Q: What is the target, and where does the binder sit?

A: The target is a DUF4844 domain-containing protein from Bacteroidota. The binder, a nanobody, covers a site combining acidic helical residues with an aromatic patch near the C-terminus. All structures and binding outcomes here are computed predictions, not measurements.

Q: These are the sequences, each numbered sequentially rather than by an antibody scheme.

Target: MQEKLNKIVRLEALKSEPKFISNDFYTGLSCKENEEELIKELNNTIDTFIENTQDKNISEQEYQKLISECLTMFNKYNLDTEDKEYIANFFEKIMDAIELETSGGALNEWLYGFKF

Starting binder: QVQLVESGGGLVQAGGSLRLSCAASGFDFGLYASAWFRRAPGKEREFVAYIRRDGRRAEYTDSVKGRFTISRDHAKNTVSLQMNSLRPEDTAVYYCAKFRLRGSGVEQYWGQGTRVTVSA

Predicted complex (target, then binder):
Amino acid sequence: MQEKLNKIVRLEALKSEPKFISNDFYTGLSCKENEEELIKELNNTIDTFIENTQDKNISEQEYQKLISECLTMFNKYNLDTEDKEYIANFFEKIMDAIELETSGGALNEWLYGFKF
Amino acid sequence: QVQLVESGGGLVQAGGSLRLSCAASGFDFGLYASAWFRRAPGKEREFVAYIRRDGRRAEYTDSVKGRFTISRDHAKNTVSLQMNSLRPEDTAVYYCAKFRLRGSGVEQYWGQGTRVTVSA
């Protein structure tokens, strides 16, 4: 119970973070007209993880499947290299929030195209 | 010109250990993710281990989890694969690979491979 609540609190905090903000490693979205849609997609992803984490017995494999499925929702956007890396790093923050050590190959497949 | 050179392969008895090394030249270490793949005789090349370009996470194929460890040495610009509790089915040519996102595609480089033979 407390572990599940802690995960949900961390996921809710990610929803509150400003997204696609430039920093030392990221210059901001390459295509600004997609910003609202991409922010909504990241927040929908977080909501998916919140909903499934409230489920009593979600497994590591189920989390990994969610990562893979949610990543596909970004394929329709014309993302450049930095945008893809930003999104992958954001999924890593989600993994940290739910205490998931490995994506089971979902991130490397989405980024680089090689399968486990 | 970028090059990857593997070393550390050889013949070892089952239960033994080997440490493979991948030396990279012409690379900016922080721009590339690194991986080890292997190809057994008569089979397709398969994934073994992966480490992110920042070194924060490593991932492994199920058959090597707990036995193999991928690591990187930023100062030496090398990536290593520590292989413990070796089994005959680990016999293969092991390849170092590096990957970088580039525009809409993936830039990749491969070494020529180092042979590992595990005898029963």

How do they meet?

A: In the binder's CDR2, R52, R53 and R57 pair with the target's acidic E85, E92 and D96, while binder E59 hydrogen-bonds to the loop around target T102. Binder A33, F37, F47, Y50, F99 and V106 cover the target's Y112, F114 and F116. In CDR3, L101 lies against target T81, K84, L111 and Y112.

Q: What does the first trial, R57K, do?

A: It is predicted to weaken binding. The arginine forms salt bridges with target E92 and D96, touches M95 and hydrogen-bonds to the E101 backbone. Lysine may be unable to span these partners, though the variant cannot be placed reliably.

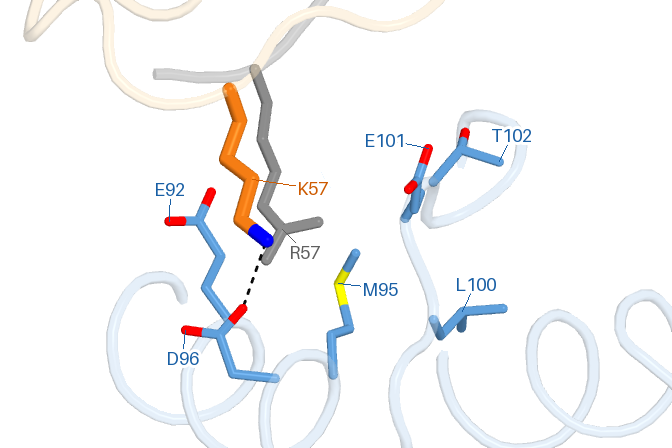
R57K, with the old side chain gray, the new one orange, and target residues including E92, D96 and E101 blue. Only one of the repeated predictions is pictured each time, with dashes for its possible hydrogen bonds; the text follows the consensus of the predictions, so the two can differ.

Q: And R52K, E59Q and R100W together?

A: They come out far behind in the prediction. Beforehand, R52 engages target N89 and E92, E59 holds the target's T102 loop, and R100 grazes target Y112. The new arrangement is uncertain, and no single change can be blamed.

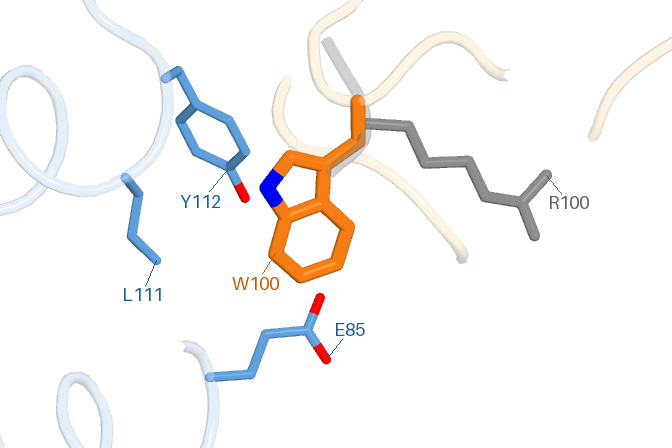
R100W, laid onto the earlier design's pose, near target E85, L111 and Y112.

Q: What about R53K, L101P and R102V?

A: This set is predicted to boost binding and becomes the incumbent, the design that further changes build on. K53 keeps the salt bridge to target E85, and V102, like the arginine, only brushes target T81. P101 rests against target T81 and Y112 and adds a backbone hydrogen bond to T81, while binder G103 gains one to target K84. Proline may steady CDR3, offsetting binder E59's lost bonds to target S103, but its effect is not isolated here.

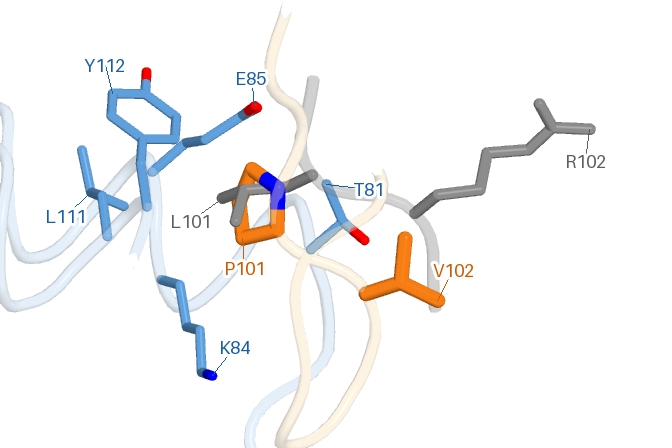
L101P and R102V beside target T81, K84 and Y112.

Q: How does V102H fare?

A: It comes out behind the incumbent in the prediction. Both side chains merely skim target T81, so the contacts do not explain the loss.

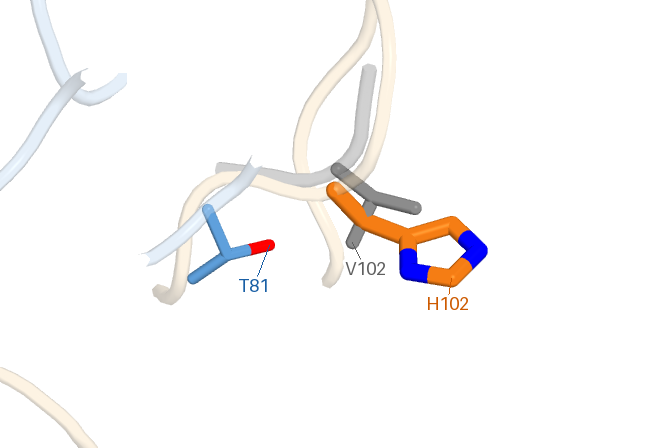
V102H beside target T81.

Q: And P101A?

A: Binding is predicted to diminish. Alanine keeps the backbone bond to target T81 but loses the ring's packing against T81 and Y112, and binder G103's backbone bond shifts from target K84 to T81. Proline seems to supply both contact surface and loop shape.

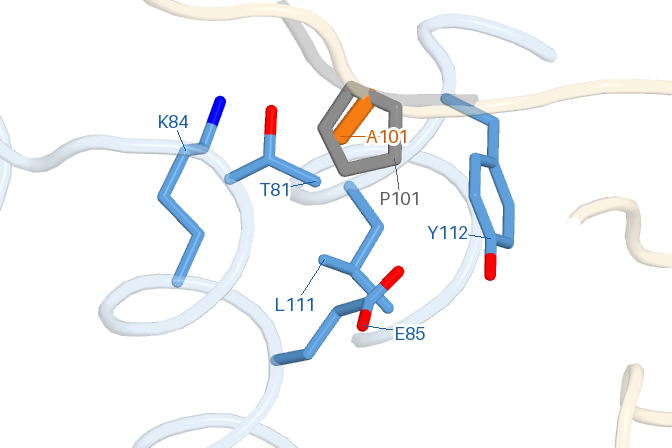
P101A among target T81, K84 and Y112.

Q: What happens with Y50Q, R57H, G103E and S104E?

A: They are predicted to be very damaging, and no dependable pose emerges. The changes remove a ring lying against target N108 and Y112, and an arginine paired with target E92 and D96. Although G103 and S104 sit by target K84, glutamates may suit this largely acidic site poorly.

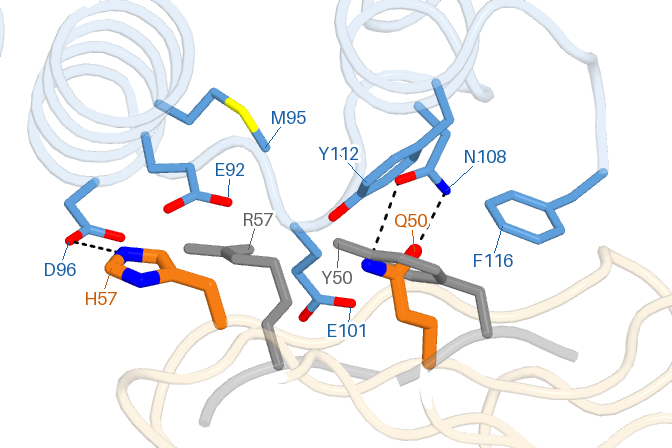
R57H and Y50Q with target E92, D96, N108 and Y112.

Q: What does R52K do alone?

A: It is predicted to strengthen binding and joins the incumbent. Lysine keeps the packing and salt bridge with target E92 and restores a hydrogen bond to target N89, which arginine makes in the starting design but no longer here. The smaller charged group may fit between them better.

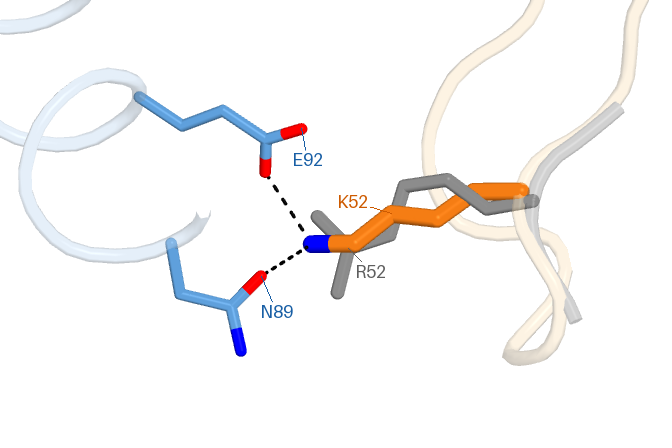
R52K beside target N89 and E92.

Q: How about L31F, K53G, G103N and V106I?

A: The prediction puts them far behind. Glycine at 53 gives up the salt bridge to target E85, a plausible cause, although binder R100 picks one up. N103 touches target D80, the backbone bond to target K84 passes to binder V102, I106 still meets target Y112, and position 31 stays off the interface.

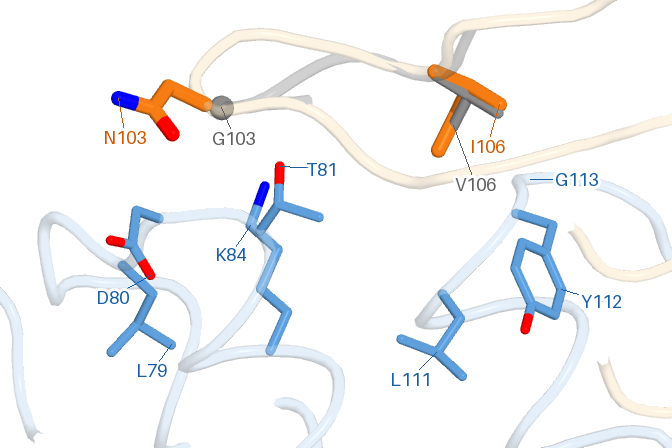
G103N and V106I near target D80, K84 and Y112.

Q: And K52N?

A: This change is predicted to weaken binding. Asparagine scarcely reaches target E92, losing that salt bridge and the hydrogen bond to target N89. The position apparently needs length and positive charge.

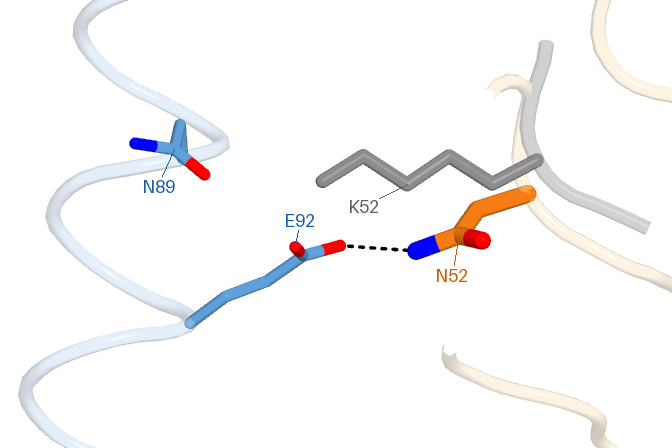
K52N beside target N89 and E92.

Q: What does G30S do?

A: It is predicted to be tolerated, with binding about level, so the incumbent stays. Neither residue makes lasting contact with the target.

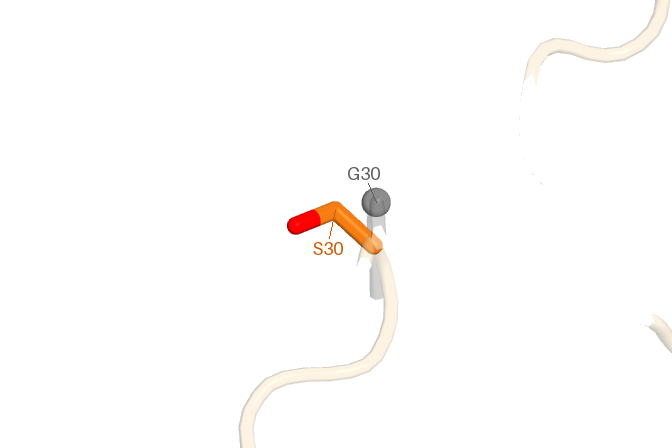
G30S, with no target residue close enough to draw.

Q: What about K53R, A58S and P101L?

A: Together they are predicted to diminish binding sharply. R53 still pairs with target E85, and position 58 has no stable contact. Leucine packs broadly, but the backbone bonds from binder 101 to target T81 and from binder G103 to target K84 disappear. Those may matter more than the bonds binder E59 gains around target S103.

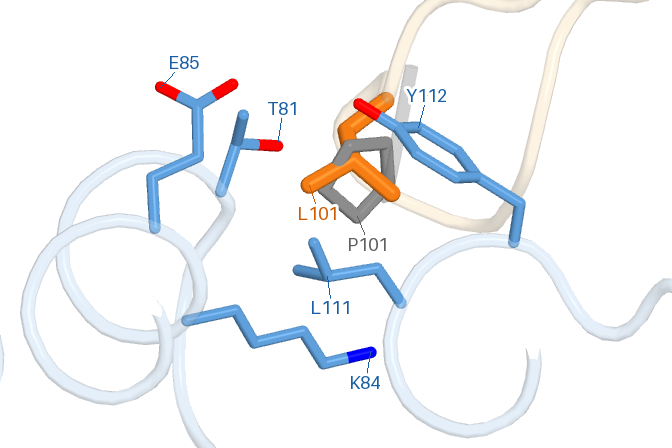
P101L among target T81, E85, L111 and Y112.

Q: And F29D, G30S, L31G and S104G?

A: They are predicted to be advantageous, and all enter the incumbent. Positions 29 and 30 remain without steady contact, G31 now grazes target E85, and position 104 still skims target K84. Elsewhere, binder P101 gains packing against target K84 and E85, and binder V102 takes over G103's backbone bond to K84. The benefit may come indirectly, from how the loops settle.

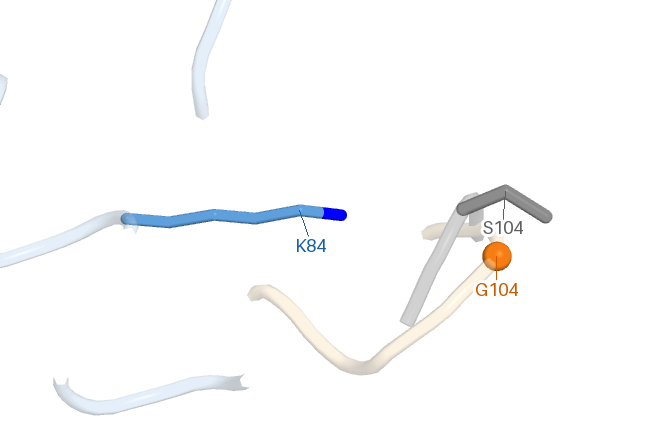
S104G beside target K84.

Q: How does R56H fare?

A: It comes out about even in the prediction and is not kept. Histidine loses a salt bridge to target E92, perhaps dispensable because binder K52 and R57 already pair with that glutamate.

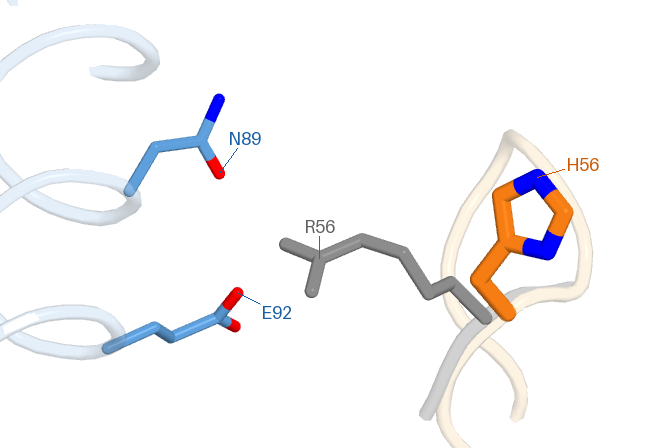
R56H near target N89 and E92.

Q: What happens with K52R, K53Q and V106L?

A: Binding is predicted to weaken greatly. Glutamine cannot replace K53's salt bridge to target E85, K52R undoes an earlier gain, and V106L alters a contact with target Y112. With the pose unresolved, these are only possible causes.

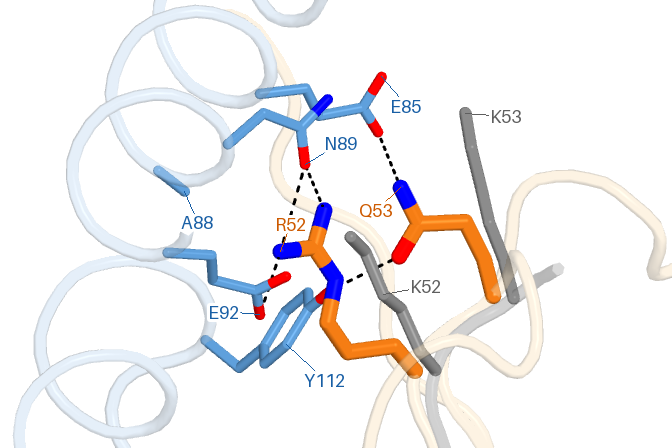
K52R and K53Q near target E85, N89 and E92.

Q: And A35F, E59S, F99W and P101Y?

A: This trial falls far behind in the prediction. F35 gains contact across the target's aromatic patch and W99 retains it, but S59 loses the hydrogen bond to target T102. Y101 keeps its backbone bond to target T81 yet leaves L111 and Y112 for D80. The added bulk may disturb the fit.

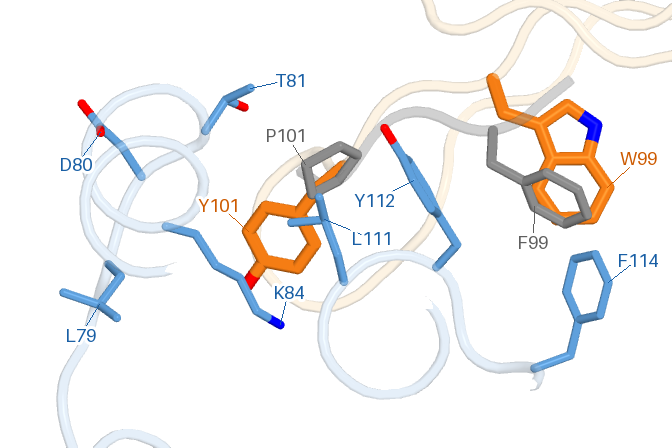
P101Y and F99W with target D80, T81, Y112 and F114.

Q: What about K52R, R56G, F99I and P101L?

A: They are predicted to be severely damaging, and the new contacts are too uncertain to describe. Besides reverting K52 and P101, they remove R56's salt bridge to target E92 and F99's ring from target Y112 and F114. Their separate costs are unknown.

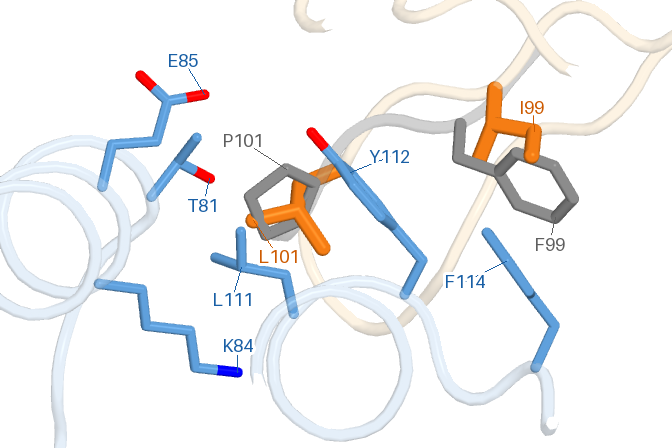
P101L and F99I near target T81, Y112 and F114.

Q: How do G31T, K52R and E59I fare?

A: They are predicted to diminish binding substantially. T31 still only brushes target E85, and R52 keeps its polar bonds but loses packing against target E92. I59 touches target F116 but cannot hydrogen-bond to T102, and binder R57 lets go of the target's E101 backbone. A looser hold on that loop may contribute.

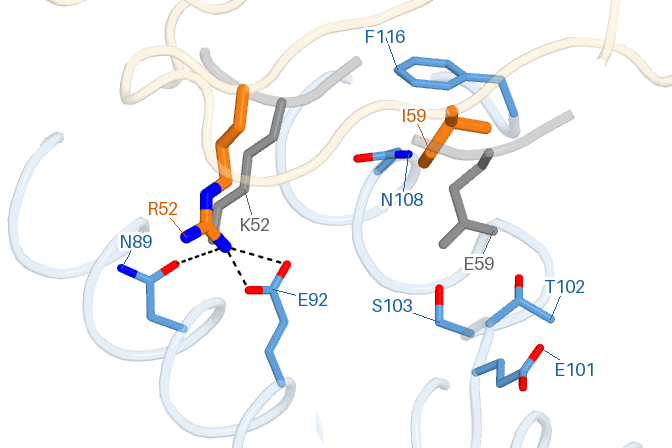
E59I and K52R with target N89, E92, T102 and F116.

Q: Which design is best overall?

A: The incumbent carrying F29D, G30S, L31G, R52K, R53K, L101P, R102V and S104G. It comes out far ahead of the start in the prediction, with a confidently modelled interface.

Final binder: QVQLVESGGGLVQAGGSLRLSCAASGFDDSGYASAWFRRAPGKEREFVAYIKKDGRRAEYTDSVKGRFTISRDHAKNTVSLQMNSLRPEDTAVYYCAKFRPVGGGVEQYWGQGTRVTVSA

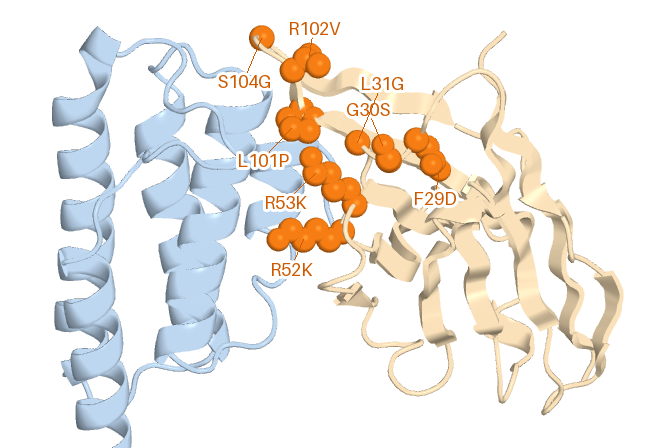
The final complex, with the target pale blue, the binder pale orange and the changed side chains as orange spheres.

Q: What does this target want from a binder?

A: The predictions favor long, positive side chains in CDR2: lysine at 52 for target N89 and E92, a positive residue at 53 for target E85, and arginine at 57 for target E92 and D96. The charge at binder 56 appears optional.

They also favor proline at binder 101, with CDR3 backbone bonds to target T81 and K84, and valine over histidine at binder 102. The best design keeps F37, F47, Y50 and F99, with the smaller A33 and V106, against the target's aromatic patch, and E59 bonded to target T102.

The predictions argue against shortening and neutralizing binder 52, or replacing R57 or P101. Removing the charge at binder 53 or 59, adding glutamates to CDR3 and crowding the interface with larger rings also look unfavorable, though that evidence comes only from combined changes.